Reading an interface: a minibinder for a PARP catalytic domain

The target, from a PARP catalytic domain-containing protein of Otophysi fish: FIMWAEDDLGPPGVPSLESRSEPAEGKVYRMYHGTSRSAAESIMAHGFSQSADGMLGRGVYLSRDLNKASRYPLNLPENQRVVLRVKVNVGRVKKIDRQGHPLQRSWHDHGYDTAWCPPECGMVPSGLEEDCVWDPNRIQVIDVKPKIQDPYVKI

The starting design, an 88-residue minibinder: GEEEVRRNTAAVASFRRQLAGTNSVRRLEALRAAVFNLMVRLPQLAKETKDPKEAATNREFVVTLFRILAAVMDKIRRVKEEQRRRAQ

Structure prediction before any mutation:
Amino acid sequence: FIMWAEDDLGPPGVPSLESRSEPAEGKVYRMYHGTSRSAAESIMAHGFSQSADGMLGRGVYLSRDLNKASRYPLNLPENQRVVLRVKVNVGRVKKIDRQGHPLQRSWHDHGYDTAWCPPECGMVPSGLEEDCVWDPNRIQVIDVKPKIQDPYVKI
Amino acid sequence: GEEEVRRNTAAVASFRRQLAGTNSVRRLEALRAAVFNLMVRLPQLAKETKDPKEAATNREFVVTLFRILAAVMDKIRRVKEEQRRRAQ
């Protein structure tokens, strides 16, 4: 099995332990972004762009859960996916833990820099953690990983 | 400037030669890291320059380096698959 030595790659569909806790204000976290090779090329040349239409509203969608990020984009075969490992200064964090949360799409207007959707809260179909970061300048790419070898596929 | 462009052009050529010249996973991983390290410095320099031609040239290098990085990652995958197959 082959993976980043310092990364947490647990069983598929099981949230990582780190992703179960709310990110602490102002701290820097390792996060992951799964995307296509062409999108990763654009990100490296031009930086991240906000998505306008995600579940948590406008922002850049990331996860602290490597297994989750490794599955994206869902419409591509695994060998055409790229995972970007990033550092993120999360700033002020708002927990959004249910559909219809009053700040679900407006957390940034209320002074938050990152929205955090905890694992297993009923919002994300996979049950895996999601972060939405408003300002792309908070995000620094620190590695581009080859295809992730899943240690549990052979079982 | 022109000297920076020459250095980056030489680095790209060197990376391509290294990619072609090894099937060692350890050497390919080192190559991946070297390509990545150069690739991430160029956008920071582009933000600091006022010259649009220099910024565009740096972005073209980033695209070239990303494509080399992808080729290195593909070769690592192929070599590791071959090693696994031979171990059966």
């Amino acid at each position: 099995f082959i993976m980043w030595a310092e990364d947490d790659l647990g069983p598929p569909g099981v949230p990582s332990l780190e992703s179960r806790s709310e990110p602490a204000e102002g701290k820097v976290y390792r996060m992951y972004h799964g995307t296509s090779r062409s999108a990763a090329e654009s990100i490296m040349a031009h930086g991240f762009s906000q998505s306008a239409d995600g579940m948590l509203g406008r922002g850049v969608y990331l996860s602290r859960d490597l297994n989750k990020a490794s599955r994206y984009p869902l419409n591509l075969p695994e060998n055409q996916r790229v995972v970007l490992r990033v550092k993120v200064n999360v700033g002020r964090v708002k927990k959004i833990d249910r559909q219809g949360h009053p700040l679900q799409r407006s957390w940034h207007d209320h002074g938050y820099d990152t929205a955090w959707c905890p694992p297993e809260c009923g919002m994300v179909p996979s049950g895996l953690e999601e972060d939405c970061v408003w300002d792309p300048n908070r995000i620094q790419v620190i590695d581009v990983k080859p295809k992730i070898q899943d240690p549990y596929v052979k079982i | 400037g022109e000297e920076e462009v020459r250095r980056n052009t030489a680095a790209v050529a060197s990376f391509r030669r290294q990619l072609a010249g090894t099937n060692s996973v350890r050497r390919l991983e080192a190559l991946r890291a070297a390509v990545f390290n150069l690739m991430v410095r160029l956008p920071q320099l582009a933000k600091e320059t006022k010259d649009p031609k220099e910024a565009a040239t740096n972005r073209e290098f980033v695209v070239t380096l990303f494509r080399i990085l992808a080729a290195v990652m593909d070769k690592i995958r192929r070599v590791k698959e071959e090693q696994r197959r031979r171990a059966q």

The site combines a helical stretch of the target (Arg37, Ala40, Glu41, Met44, Ala45) with a strand (Ile142, Asp143, Val144). The binder's second helix mainly faces the strand, and its third mainly faces the helical stretch. All structures and binding effects described here come from computation, not from measurement. Every change is made in the binder, and each trial is compared with the parent sequence, meaning the best design so far.

Trial 1. Val62Met replaces a compact side chain in helix 3 that rests against the target's Met44 and Ala45. The change is predicted to destabilize the complex. The variant has no reliable placement on the target, so its contacts are unknown. Methionine is also hydrophobic, but it may be too long for this spot.

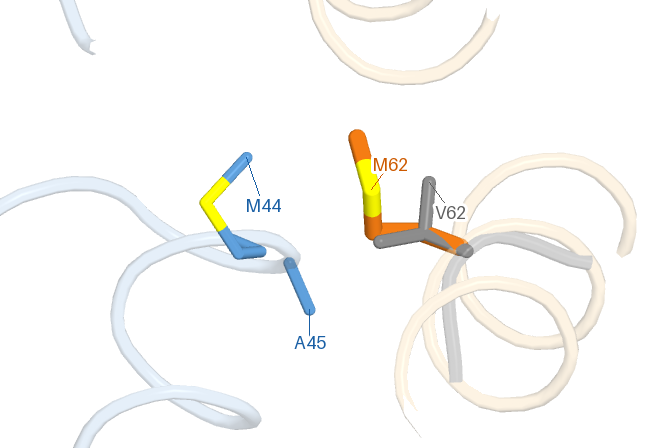
Val62Met overlaid on the parent's pose near target Met44 and Ala45, with the old side chain gray, the new one orange and target residues blue. The close-ups each come from a single predicted structure, whose polar contacts are dashed; the text counts only contacts that most of the models share.

Trial 2. Met39Ile + Arg67Tyr alters a helix 2 contact with the target's Met44 and a helix 3 salt bridge to its Glu41. The pair is predicted to bind much worse, and no dependable binding mode emerges. Tyrosine cannot supply arginine's charge, and branched isoleucine may not reach as methionine does. Either could be responsible.

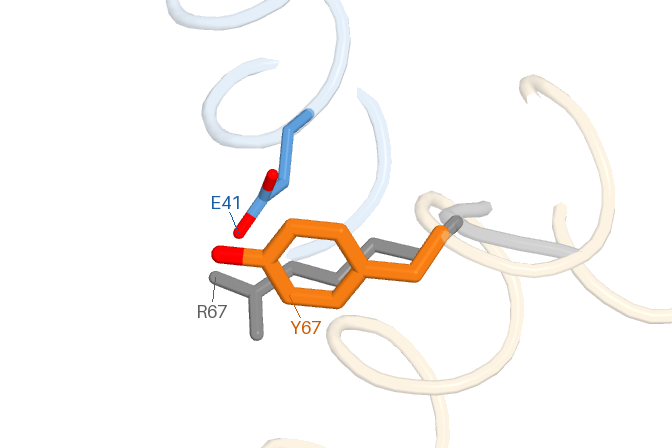
Arg67Tyr overlaid on the parent's pose, beside target Glu41.

Trial 3. Lys80Glu reverses a charge late in helix 3, where the lysine has no lasting contact with the target. The predicted effect is strongly positive, and this variant becomes the parent sequence. Glu80 has no lasting contact either, so direct interactions do not account for the gain. A negative charge might suit the nearby target Lys147, or steady a binder helix rich in arginine and lysine.

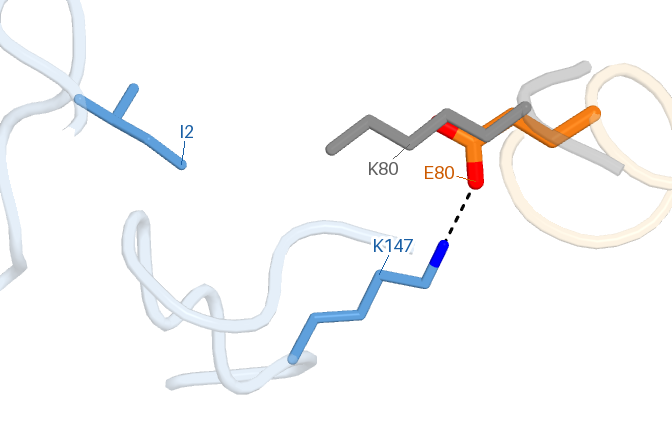
Lys80Glu, with target Ile2 and Lys147.

Trial 4. Asn23Asp adds a negative charge at a loop position that does not engage the target. The prediction is essentially unchanged, and the parent sequence stays. The aspartate is also away from the interface, which probably explains the indifference.

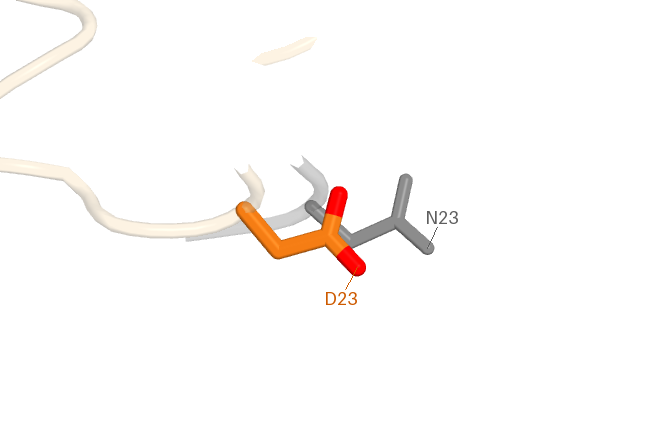
Asn23Asp, with no target residue near enough to draw.

Trial 5. Arg32Trp + Glu80Arg changes the non-contacting Glu80 and a helix 2 arginine that forms a salt bridge with the target's Asp143 and a hydrogen bond to the backbone of its Val144. This variant underperforms badly in silico. Trp32 lies against Val144 but makes neither polar interaction, Arg80 only grazes the target's Phe1, and the binder's Met73 loses touch with Val144. Both the lost polar links and the return of positive charge at position 80 are plausible causes.

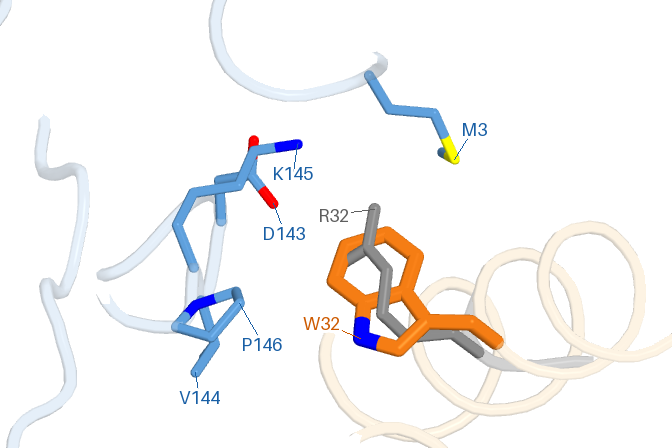
Arg32Trp, with target Asp143, Val144, Lys145 and Pro146.

Trial 6. Met39Phe + Asp74Arg replaces a methionine touching the target's Met44 and an aspartate paired with its Arg37. The combination is predicted to destabilize the complex severely, leaving no trustworthy pose. Arg74 would set a positive charge against another, and a rigid ring at position 39 may fit less well than a flexible chain. The trial cannot separate these effects.

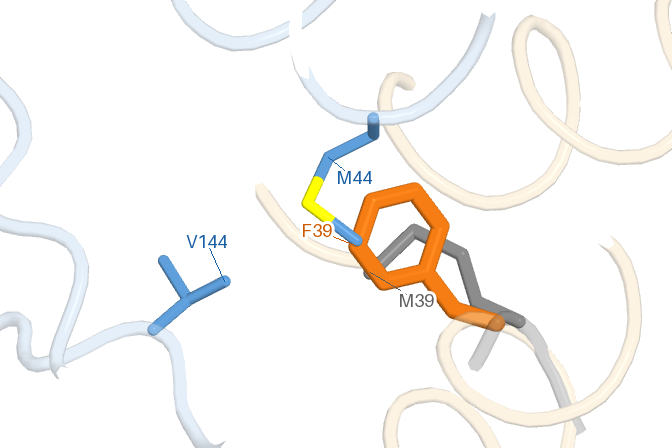
Met39Phe overlaid on the parent's pose, near target Met44 and Val144.

Trial 7. Leu69Val + Arg77His concerns two helix 3 residues: the leucine contacts the target's Val144, while the arginine sits near the like-charged target Arg37. The predicted effect is negative. The shorter Val69 only brushes Val144, and His77 makes no persistent contact. Any relief from charge repulsion may be outweighed by the looser hydrophobic fit.

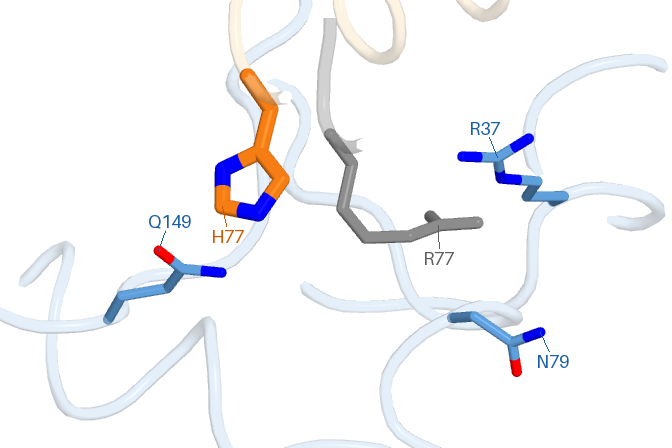
Arg77His, with target Arg37, Asn79 and Gln149.

Trial 8. Leu69Tyr + Ala70Gly changes the same leucine next to the target's Val144, plus an alanine that lightly meets its Arg37. The variant is predicted to bind worse. Tyr69 contacts Val144 and hydrogen-bonds to its backbone, but Gly70 touches nothing consistently and the pose shifts. The binder's Met73 leaves Val144, and its Arg77 moves away from Arg37. The bulky ring may displace the helix, or glycine may weaken it; a new hydrogen bond does not guarantee a better design.

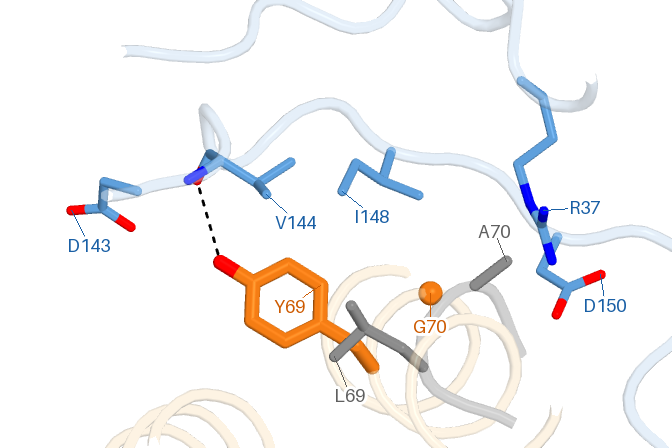
Leu69Tyr + Ala70Gly, with target Arg37, Asp143 and Val144.

Trial 9. Glu80Gln removes the charge, while keeping nearly the same shape, at a position with no stable target contact. It underperforms in silico. Gln80 likewise stays clear of the target. Since glutamate fares better than both lysine and glutamine, the negative charge itself seems to matter, although the contacts do not show how.

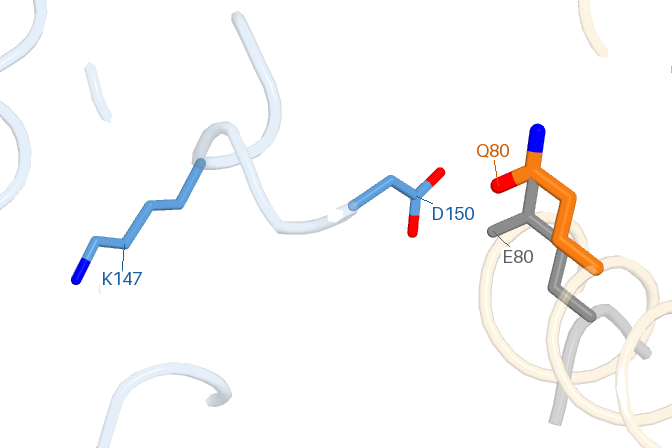
Glu80Gln, with target Lys147 and Asp150.

Trial 10. Val62Ile + Phe66Tyr enlarges two central helix 3 residues. The valine meets the target's Met44 and Ala45, and the phenylalanine its Ala40, Glu41 and Met44. Predicted binding is much worse, and the binder cannot be placed with confidence. The additions are only a methyl and a hydroxyl, suggesting that at least one of these positions has little room to spare or, at 66, dislikes a polar group.

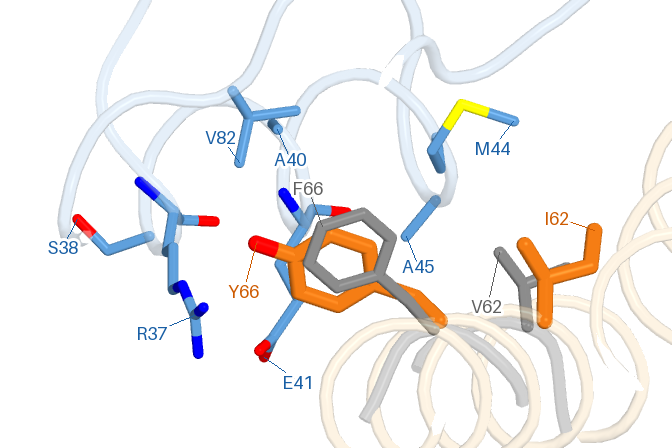
Val62Ile + Phe66Tyr overlaid on the parent's pose, with target Ala40, Glu41, Met44 and Ala45.

Trial 11. Val63Arg + Arg77Glu replaces a valine lying against the target's Glu41 and the arginine close to its Arg37. The pair is predicted to stabilize the complex, and both changes enter the parent sequence. Arg63 contacts Glu41 and Ala45, forms a salt bridge with Glu41 and hydrogen-bonds to the target's His46. Glu77 has no regular partner, but the like-charge encounter is gone. Better charge matching at either position, or both, could explain the gain.

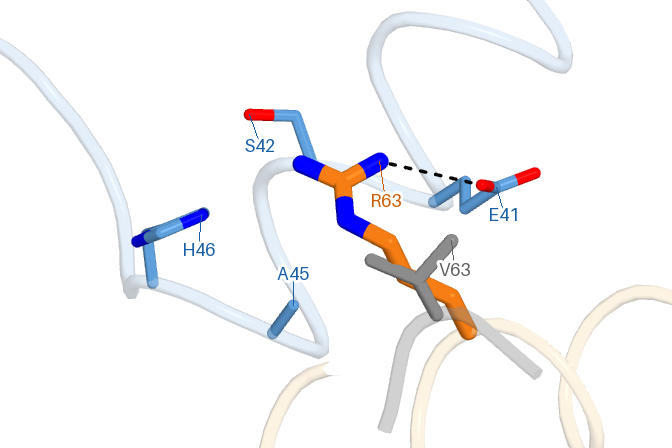
Val63Arg, with target Glu41, Ser42, Ala45 and His46.

Trial 12. Phe66Lys substitutes a charged chain for a ring that, in the current parent sequence, touches the target's Arg37, Ala40, Glu41, Met44, Val82 and Val144. The predicted effect is strongly negative. The binder adopts a different pose, in which Lys66 retains only Met44. This single change suggests that the ring is a hydrophobic anchor spanning the target's helix and strands.

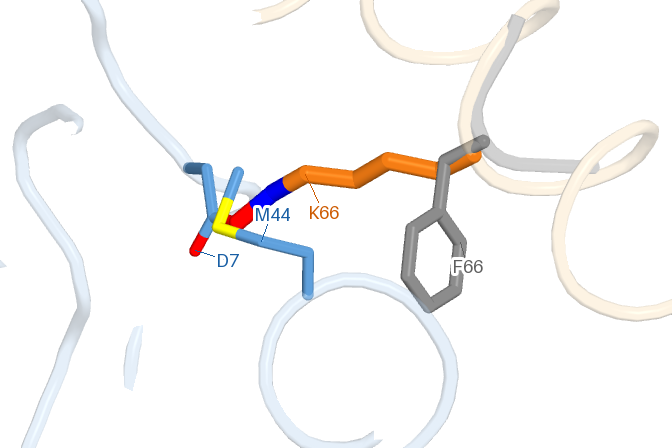
Phe66Lys with the old binder overlaid on the new pose, showing target Asp7 and Met44.

Trial 13. Asn37Asp + Ala70Ile changes the binder's Asn37, a helix 2 residue without lasting target contacts, and the alanine that just reaches the target's Arg37. The variant outperforms in silico and becomes the parent sequence. The binder's Asp37 remains unengaged, while Ile70 settles against the target's Arg37. Arginine's hydrocarbon stem can offer a surface for a larger nonpolar side chain, making this the more visible explanation, though the two changes are not tested separately.

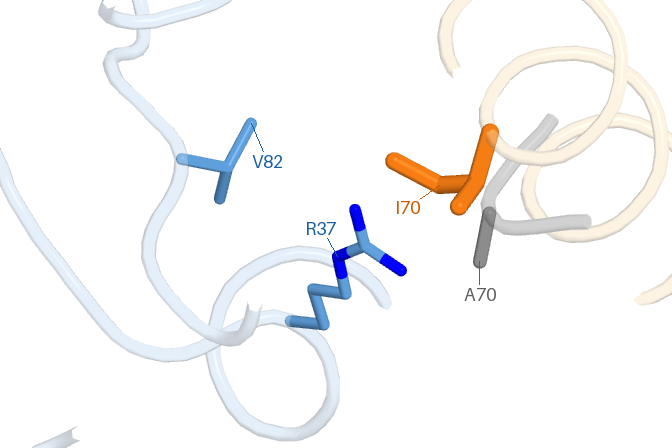
Ala70Ile, with target Arg37 and Val82.

Trial 14. Phe66Ala + Arg67Phe replaces the ring touching the target's Ala40, Glu41, Met44 and Val144, along with the arginine that lies along Glu41 and pairs with its charge. This is predicted to destabilize the complex greatly, and no credible pose is found. Alanine would leave a gap, and a ring one position along probably replaces neither the anchor nor the salt bridge.

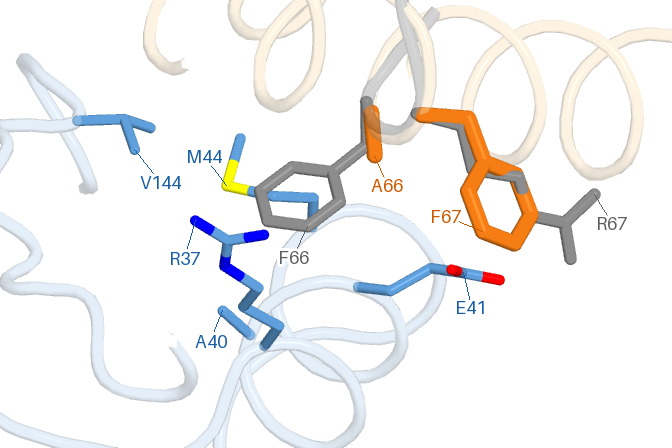
Phe66Ala + Arg67Phe overlaid on the parent's pose, with target Ala40, Glu41, Met44 and Val144.

Trial 15. Glu77Gln neutralizes a residue with no consistent target partner. It performs about equally in silico, so the parent sequence keeps Glu77. Gln77 makes only glancing contact with the target's Gln149. Negative charge appears unnecessary here; if this position contributes in trial 11, removing the arginine is the likelier reason.

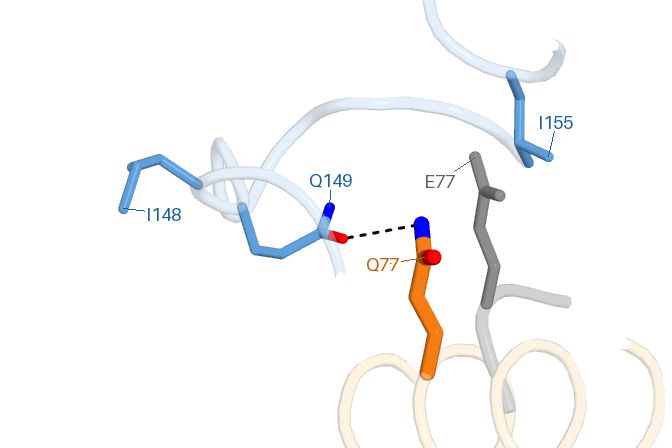
Glu77Gln, with target Ile148, Gln149 and Ile155.

Trial 16. Glu81Ile puts a hydrophobic side chain at a helix 3 position that does not engage the target. The predicted effect is neutral, and the change is not kept. Ile81 finds no lasting contact either. Unlike its neighbor at 80, this glutamate seems dispensable.

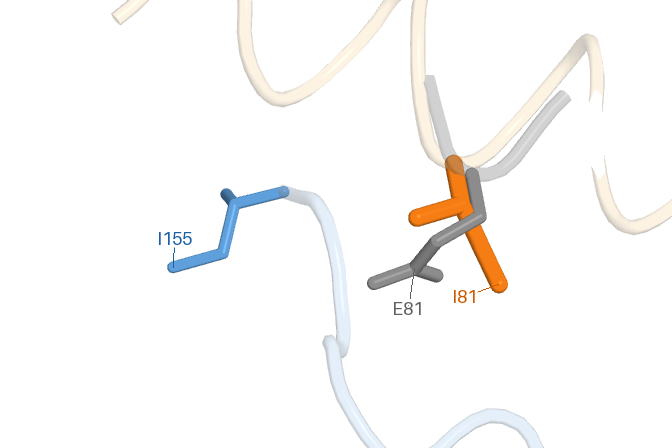
Glu81Ile, with target Ile155.

The best design overall comes from trial 13 and carries Asn37Asp + Val63Arg + Ala70Ile + Arg77Glu + Lys80Glu. It is predicted to bind much better than the starting design, with a confidently modelled interface.

Its sequence: GEEEVRRNTAAVASFRRQLAGTNSVRRLEALRAAVFDLMVRLPQLAKETKDPKEAATNREFVRTLFRILIAVMDKIERVEEEQRRRAQ

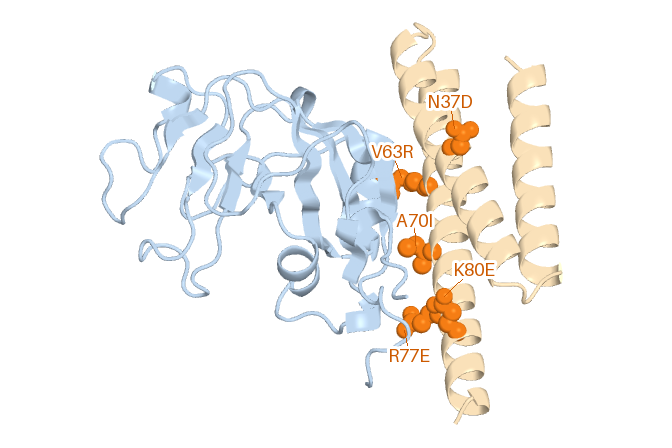
The final complex, with the target pale blue, the binder pale orange and side chains that differ from the start as orange spheres.

For this target, the predictions favor a closely fitted hydrophobic center. The binder's Phe66 anchors it, with compact Val62 and flexible Met39 against the target's Met44. The binder's Phe36 covers the target strand from Val141 to Val144, Leu69 and Met73 also meet Val144, and Ile70 lies against the target's Arg37.

Around that center, they favor complementary charges: binder Arg32 for target Asp143, Arg63 and Arg67 for Glu41, and Asp74 for Arg37. The binder's Arg59 and Arg63 extend the interface to the target's Ala45 and His46. Glutamate is preferred at binder position 80 despite having no direct partner, while glutamate and glutamine serve equally at 77.

The predictions argue against a longer side chain at 62, replacing the ring at 66, and neutral or positive residues at 80. They also discourage resizing Leu69, replacing Met39 and giving up the salt bridges, although that evidence comes only from paired changes.